# Designing a nanobody against a bacterial nicotinate-nucleotide adenylyltransferase

The target is nicotinate-nucleotide adenylyltransferase from Terriglobia, possibly a single domain of it.

Target sequence: MEFVLGGAPDSERVAILAGSFNPPTIAHMQLVDAARAHADEVLCVLPRVFPHKHYFGATMQQRLEMLRTLGLSVALSEKGLFADIAQEVRVHYPRLKELSFLCGADAAERILTWDYGDPHFAHRMLRHFNLLVAPRGSAFIPQEDFVQHVLPLDIGDDYHAVSSSEVRERVRSNQPWEHLVPPPIVEHVRSIYS

Starting nanobody (VHH), numbered sequentially along the chain: QVQLQESGGGLVQAGGSLRLSCAASGRAFSSYDMGWFRQAPGKEREFVAAVNRNGDSTYYADSVKGRFTISRDNAKNTVFLQMNSLKPEDTAVYYCAGTLGQGDIYDVDLYQYWGKGTQVTVSS

Computed backbone of the complex, before any changes:
Amino acid sequence: MEFVLGGAPDSERVAILAGSFNPPTIAHMQLVDAARAHADEVLCVLPRVFPHKHYFGATMQQRLEMLRTLGLSVALSEKGLFADIAQEVRVHYPRLKELSFLCGADAAERILTWDYGDPHFAHRMLRHFNLLVAPRGSAFIPQEDFVQHVLPLDIGDDYHAVSSSEVRERVRSNQPWEHLVPPPIVEHVRSIYS
Amino acid sequence: QVQLQESGGGLVQAGGSLRLSCAASGRAFSSYDMGWFRQAPGKEREFVAAVNRNGDSTYYADSVKGRFTISRDNAKNTVFLQMNSLKPEDTAVYYCAGTLGQGDIYDVDLYQYWGKGTQVTVSS
Repeated sequence: MEFVLGGAPDSERVAILAGSFNPPTIAHMQLVDAARAHADEVLCVLPRVFPHKHYFGATMQQRLEMLRTLGLSVALSEKGLFADIAQEVRVHYPRLKELSFLCGADAAERILTWDYGDPHFAHRMLRHFNLLVAPRGSAFIPQEDFVQHVLPLDIGDDYHAVSSSEVRERVRSNQPWEHLVPPPIVEHVRSIYS
Repeated sequence: QVQLQESGGGLVQAGGSLRLSCAASGRAFSSYDMGWFRQAPGKEREFVAAVNRNGDSTYYADSVKGRFTISRDNAKNTVFLQMNSLKPEDTAVYYCAGTLGQGDIYDVDLYQYWGKGTQVTVSS
């Protein structure tokens, strides 16, 4: 794991938001803001390499500049599994007491139902981190065995689950989009995606 | 590492059907979430459908819900996309993709492994 921005080594509570941030959206910031009840630092984790060559969007450097403008901590990882990312994060935070991952309801379902050859795998994994789950229509309700480690995020009444791809499409088609990204990066988004 | 090869593309009339297949080779196919993406000329590669590692959860773009069905056969290392009620707007190169990641299944940047694509052309 490579820390590019932030990553204060004395942080005791860290929440991870894994994604591509192409661009960052108001949905990302609503997750970040809700995560502050659970964490001293929110760490954005991006893939080190984007393996396909034929998509449109921001370069890694442009994404880092947008995240810098938003004041977010950023690390790059080659890992895909939250358990592997958690292991890398613990190396860099020697005072870490609590680790959480922010995710959507679909990601939480995939994590909790995949057994990896053992029906208790999710229970063992959740000994090492919590899941903070964004609502989809309503709060995510885990099975009773997970209620201590799988927590719904309290985002409030106006959560808008806009995707980065929706933002990119609106910019390209000259549809209204400025309200779908955090205000500090509106000019970055206009310059990169127009 | 997994290597992916799509097949089953072609020319079809509007309202018709096609079934795409994606043959996976290499180790541990059952460890990957699998998806289909498509790319029309001058457009971004867009999400079409995904299926989780064990095949019991499926995900669809709104534009294809009710018309397309994704499935997988882990014994044969194959992913399928059944495309019904095809429209001219479905014309694109269709790509099979795989990921070990636990992030956003709809995000093109989650997917690490890609096929070469198969052309689907829907005529009026």

The structures and the binding effects described here all come from computation; none has been measured at the bench.

## 1. F29I

The first mutation is in CDR1 of the starting nanobody, which serves as the first parent, the best design so far. F29 has no steady contact with the target, so the change swaps one hydrophobic side chain for another away from the interface.

For binding to the target, F29I is predicted to be inconsequential. I29 finds no steady contact either, which probably explains why so little changes. The parent stays as it was.

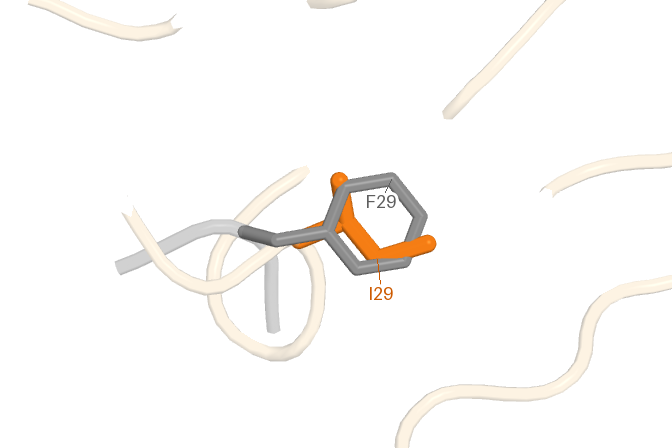
Close-up of F29I, with the old side chain in gray and the new one in orange; target residues are shown in blue in these views, but none is close enough to be drawn here. In every panel, a dashed line is a polar contact in that particular model; only those that persist from model to model count as bonds in the text.

## 2. N54Q

N54 sits in CDR2, where it only grazes the target's T113. Glutamine keeps the amide group and adds a little length.

Here N54Q is predicted to keep binding steady. Q54 now rests against the target's W114, but that contact brings no visible gain. Both side chains are polar, uncharged and similar in size, so a modest effect is plausible. The mutation is not carried forward.

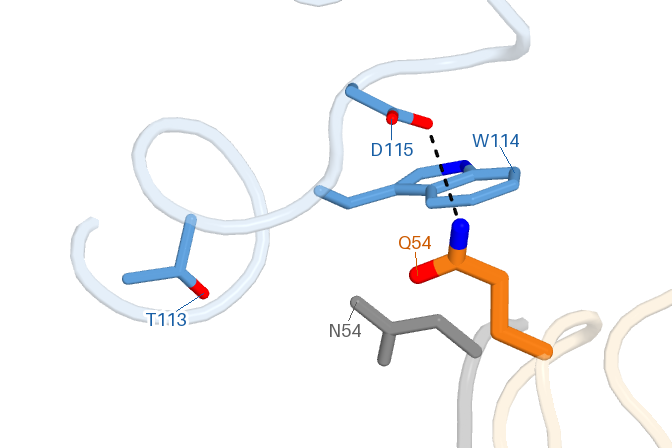
Close-up of N54Q, with the target's T113, W114 and D115.

## 3. D109N

D109 lies in CDR3 and is busy in the parent. It hydrogen-bonds to the target's S20 and H52, packs against S20 and F50, and forms a salt bridge with R63. Asparagine is nearly the same size but carries no charge.

The D109N variant probably binds much less strongly, according to the prediction. The model gives no reliable placement for N109, so its new contacts can't be read. The likely cause is the lost negative charge, which had been paired with the positive charge of R63. The parent keeps D109.

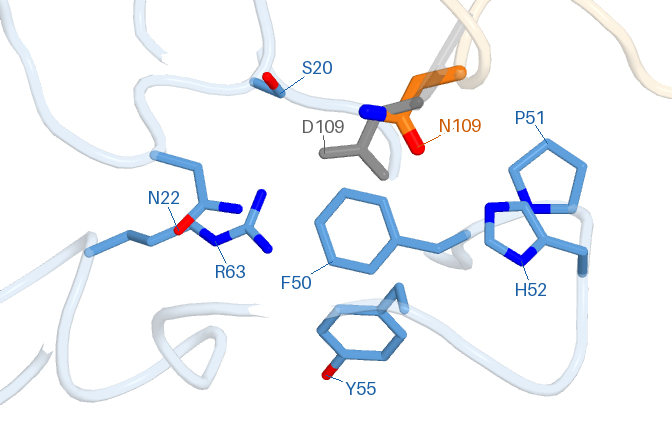
Close-up of D109N, with the target's S20, N22, F50, P51, H52, Y55 and R63.

## 4. N52S

Back in CDR2, N52 makes only slight contact with the target's R110. Serine is smaller and still polar.

The N52S variant shows improved predicted binding to the target. S52 packs against R110, where N52 hardly reached it. The smaller side chain may simply fit better beside the arginine. N52S is carried forward, and this design becomes the new parent.

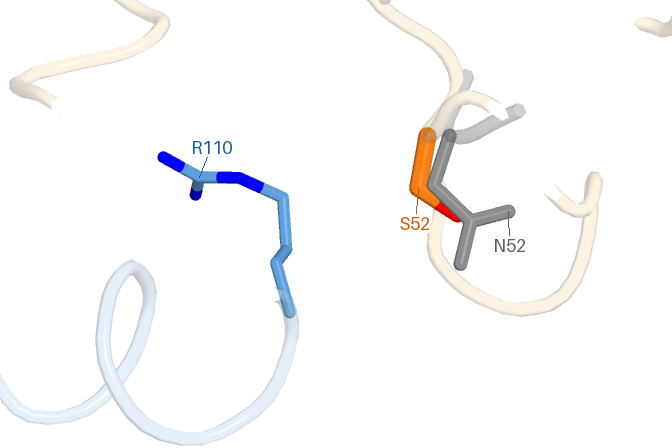
Close-up of N52S, with the target's R110.

## 5. D33K

D33, in CDR1, forms a salt bridge with the target's R110. Lysine reverses the charge at this position.

For binding to the target, D33K is predicted to be severely harmful. No dependable pose emerges for K33, so its contacts remain unknown. Even so, a positive side chain facing an arginine should repel it where aspartate attracted it, and that is the probable reason. The parent retains D33.

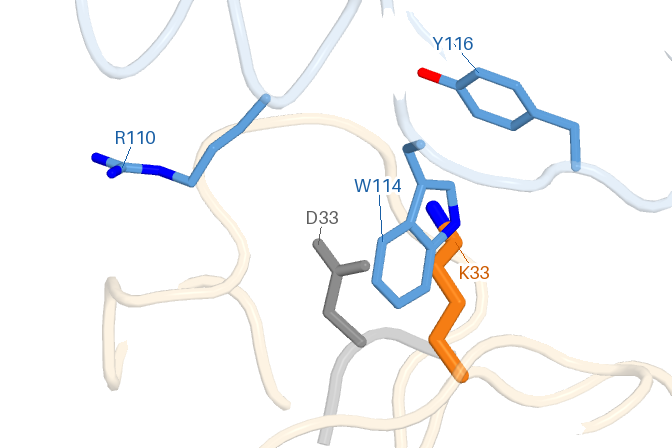
Close-up of D33K, with the target's R110, W114 and Y116.

## 6. D107S

D107 is a CDR3 residue that hydrogen-bonds to the target's S20. Serine is also polar, but it is shorter and uncharged.

Here D107S is predicted to lower binding sharply. S107 has only a marginal contact with S20, and the hydrogen bond is gone. Elsewhere, the binder's R53 gains packing against the target's Y116, while S52 loses its contact with R110 and Y59 its contact with D106. The shorter side chain probably can't replace what aspartate did. The mutation is dropped.

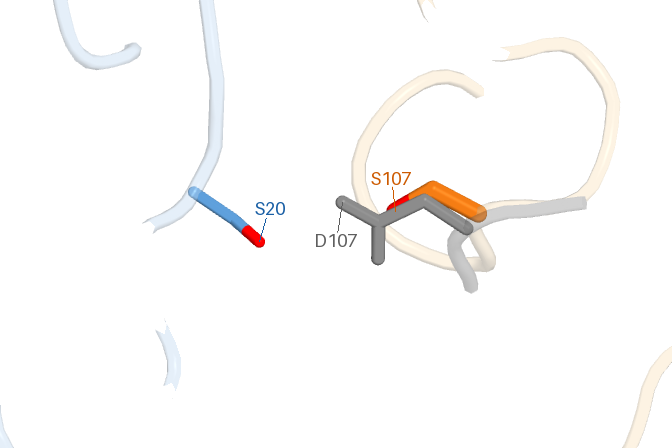
Close-up of D107S, with the target's S20.

## 7. N54Y

Position 54 in CDR2 comes up again. In the current parent, the N54 side chain hydrogen-bonds to the backbone of the target's T113. Tyrosine is much larger and aromatic.

The N54Y variant probably binds far less strongly, by the same kind of prediction. The whole pose shifts, and Y54 packs against the target's Y116. D33 now packs against W114 of the target, D109 pairs with R168, and the binder's Q112 touches P47. In exchange, E44 loses F56, S52 loses R110 and Y59 loses D106. The bulk of tyrosine may be what pushes the binder out of its earlier position, whereas the smaller change to glutamine was tolerated in the starting design. The parent keeps N54.

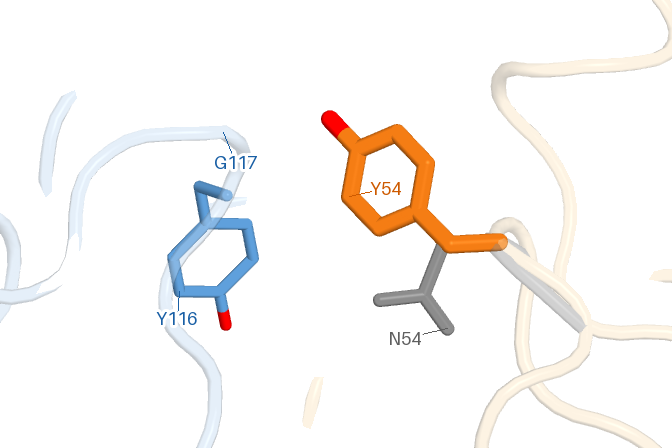
Close-up of N54Y, with the old binder laid onto the new pose and the target's Y116 and G117 shown.

## 8. R53F

R53, next door in CDR2, packs against the target's W114. Phenylalanine trades a long, positively charged side chain for a hydrophobic aromatic one.

The R53F variant shows greatly reduced predicted binding to the target. Yet F53 packs against T113, W114 and D115, more neighbors than arginine had, and the backbone of the binder's S31 gains a hydrogen bond to W114. The one listed loss is S52's packing on R110. These contacts don't account for so large a drop, though the missing positive charge may matter. R53 stays.

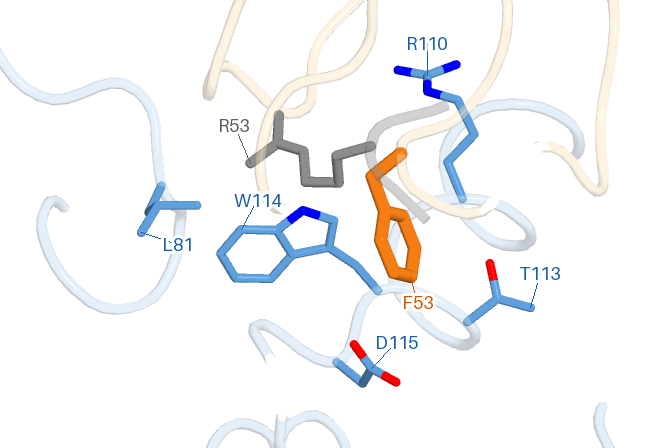
Close-up of R53F, with the target's L81, R110, T113, W114 and D115.

## 9. D109Y

This mutation returns to D109 in CDR3, which in the present parent packs against the target's S20 and forms the salt bridge with R63. Tyrosine is larger and can hydrogen-bond, but it is uncharged.

For binding to the target, D109Y is predicted to be strongly harmful. Y109 packs against S20 and F50, hydrogen-bonds to N22 and reaches the backbone of F56, while the binder's Q112 gains a contact with P51. The salt bridge with R63 is lost, and the added contacts evidently don't make up for it in the prediction. The parent is unchanged.

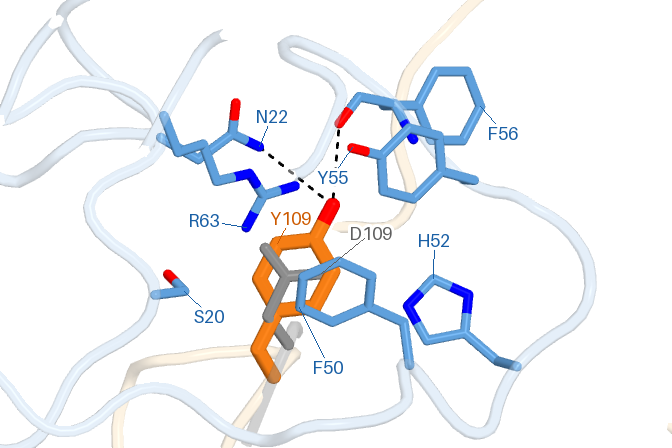
Close-up of D109Y, with the target's S20, N22, F50, H52, Y55, F56 and R63.

## 10. G101S

G101, in CDR3, lies at the edge of a contact with the target's G80. Serine adds a small polar side chain.

Here G101S is predicted to raise binding. S101 itself still has only a slight contact with G80. The visible gains are at the binder's L110, which now packs against the target's G19 and P47. A small side chain at 101 may help the loop present L110, but that link is tentative. G101S joins N52S in the new parent.

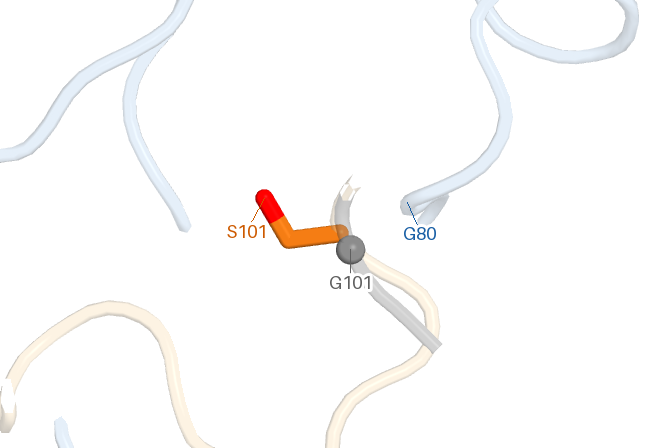
Close-up of G101S, with the target's G80.

## 11. Y59W/D109A

Two mutations arrive together. In CDR2, Y59 packs against the target's D106 and R110 and hydrogen-bonds to R110. In CDR3, D109 packs against S20 and F50, hydrogen-bonds to N22 and pairs with R63. Tryptophan keeps an aromatic ring at 59, while alanine strips 109 down to a small hydrophobic side chain.

The Y59W/D109A variant probably binds less strongly, as predicted. W59 keeps its packing but not the hydrogen bond, and A109 touches only F50. The pose shifts: S52 loses R110, and L110 loses G19 and P47. S101 gains packing on G80 and a backbone hydrogen bond to R110, and Q102 gains packing on the target's W114. Losing the charge at 109 is a plausible contributor, but the pair can't be separated here. Neither mutation is kept.

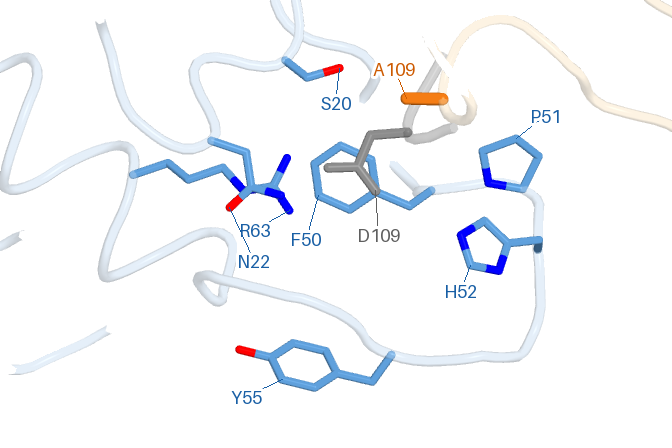
Close-up of D109A from the Y59W/D109A design, with the target's S20, N22, F50, P51, H52, Y55 and R63.

## 12. S101Y/Q102R

Two neighbors in CDR3 change at once. S101 barely meets the target's G80. Q102 is an anchor: its backbone pairs with that of G80, its side chain hydrogen-bonds to the backbone of F82, and it packs against L81, F82 and I111. The new residues are a large aromatic and a positively charged side chain.

The S101Y/Q102R variant shows much reduced predicted binding to the target. Y101 packs against P47, K79 and G80. R102 keeps the backbone pairing and the packing, adds W114 of the target and a backbone hydrogen bond to R110, but loses the side-chain bond to F82. R45 of the binder gains F56, while S52 loses R110. The contact list looks rich, so it doesn't explain the fall; placing another positive charge near R110 may be part of it. The parent keeps S101 and Q102.

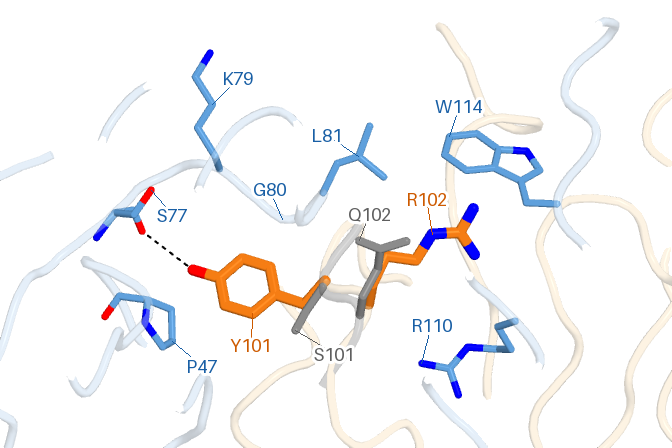
Close-up of S101Y/Q102R, with the target's P47, S77, K79, G80, L81, R110 and W114.

## 13. D33Q

D33 in CDR1 is tested again, still holding its salt bridge with the target's R110. Glutamine is polar but neutral.

For binding to the target, D33Q is predicted to be harmful. Q33 packs against the target's W114 instead, and the pose shifts. E44 gains R168, Q102 a hydrogen bond to Y116 and V108 a contact with F56, while S52 loses R110, Y59 loses D106 and L110 loses G19. Removing the negative charge opposite R110 is the simplest explanation, and it agrees with the result for lysine. D33 is retained.

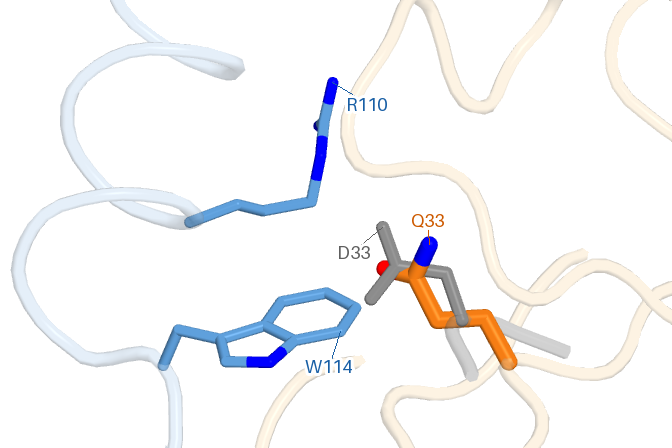
Close-up of D33Q, with the target's R110 and W114.

## 14. F29I/G103A

F29I reappears, this time with G103A in CDR3. F29 still has no steady contact with the target, while the backbone of G103 hydrogen-bonds to R110. Alanine adds just a methyl group.

Here F29I/G103A is predicted to raise binding. I29 remains out of contact. A103 packs against the target's A18, although the backbone hydrogen bond to R110 is no longer seen. The small hydrophobic contact may favor G103A, particularly as F29I alone made little difference in the starting design, but the two were not separated in this parent. Both are carried forward.

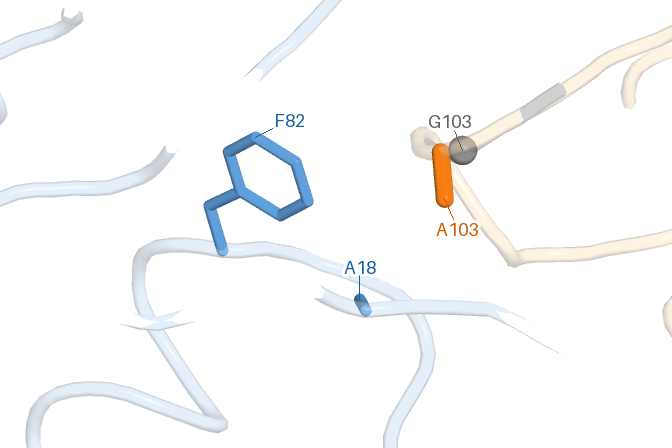
Close-up of G103A from the F29I/G103A design, with the target's A18 and F82.

## 15. Q112D

Q112, near the end of CDR3, only brushes the target's P51 and E78. Aspartate is slightly shorter and brings a negative charge.

The Q112D variant probably binds less strongly, on the model's estimate. D112 does form a salt bridge with the target's K53, and E44 and V108 gain packing on R168 and F56. The contacts alone would suggest a gain, so they don't explain the result. A negative charge close to E78 is one possible cost. The parent keeps Q112.

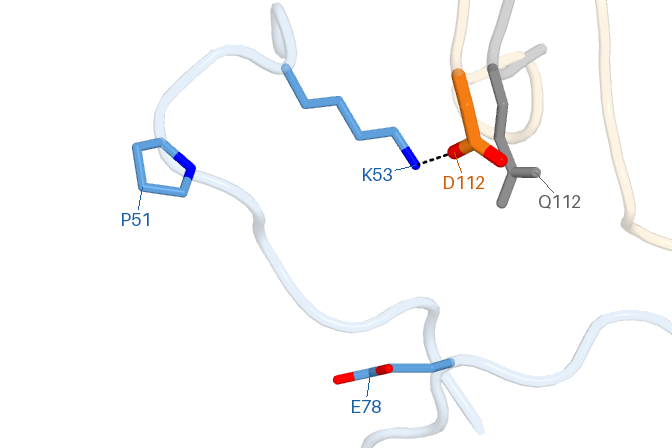
Close-up of Q112D, with the target's P51, K53 and E78.

## 16. D109T

The last mutation is again at D109 in CDR3, which packs against the target's S20 and F50, hydrogen-bonds to N22 and pairs with R63. Threonine is smaller, polar and neutral.

The D109T variant shows reduced predicted binding to the target. T109 keeps only the packing on S20, and the binder's framework residue W114 loses its contact with H52. As with the other replacements here, the negative charge facing R63 is gone, which probably accounts for much of the loss. D109 stays.

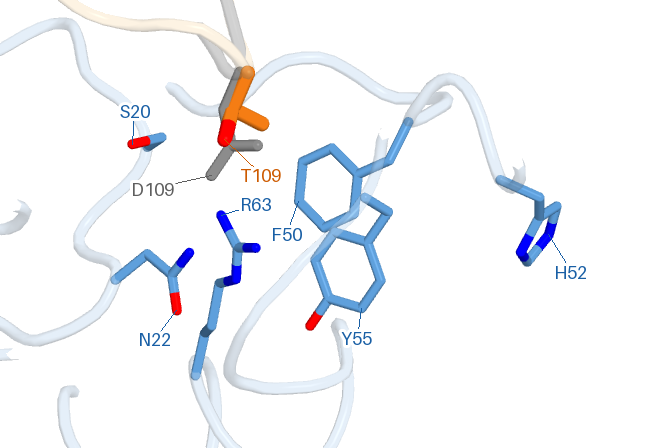
Close-up of D109T, with the target's S20, N22, F50, H52, Y55 and R63.

## The final design

The best design overall is the parent set by F29I/G103A. It carries F29I, N52S, G101S and G103A, and is predicted to bind far more strongly than the starting nanobody.

Final nanobody sequence: QVQLQESGGGLVQAGGSLRLSCAASGRAISSYDMGWFRQAPGKEREFVAAVSRNGDSTYYADSVKGRFTISRDNAKNTVFLQMNSLKPEDTAVYYCAGTLSQADIYDVDLYQYWGKGTQVTVSS

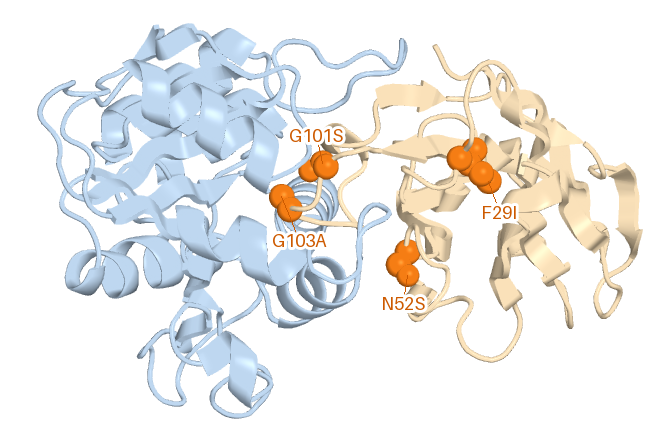
The whole final complex, with the target in pale blue, the binder in pale orange and the side chains that differ from the start as orange spheres.

## What this target wants from a binder

The predictions favor negative charge at two places on the binder. D109 should stay an aspartate to face the target's R63: asparagine, tyrosine and threonine all score as losses, as does alanine alongside Y59W. D33 should stay acidic to face R110, since both glutamine and lysine weaken the prediction. D107 also appears to matter for its hydrogen bond to S20, which serine doesn't maintain.

Small side chains suit three other positions. Serine at 52 fits beside R110, serine at 101 accompanies better packing by L110, and alanine at 103 meets A18, though its benefit was seen only together with F29I. In CDR2, the predictions favor keeping arginine at 53 and a modest polar residue at 54, where glutamine is tolerated and tyrosine is not.

Q102 holds the G80–F82 stretch through its backbone and side chain and is best left alone, although its replacement was tried only with S101Y. Y59, E44, I105 and L110 also make contacts in the final model, but no mutation tests any of them alone.

What to avoid is neutralizing or reversing the acidic residues, adding bulky aromatics at 53, 54 or 109, and judging a mutation by its contact count. R53F, S101Y/Q102R and Q112D all gain contacts, yet all are predicted to bind less well.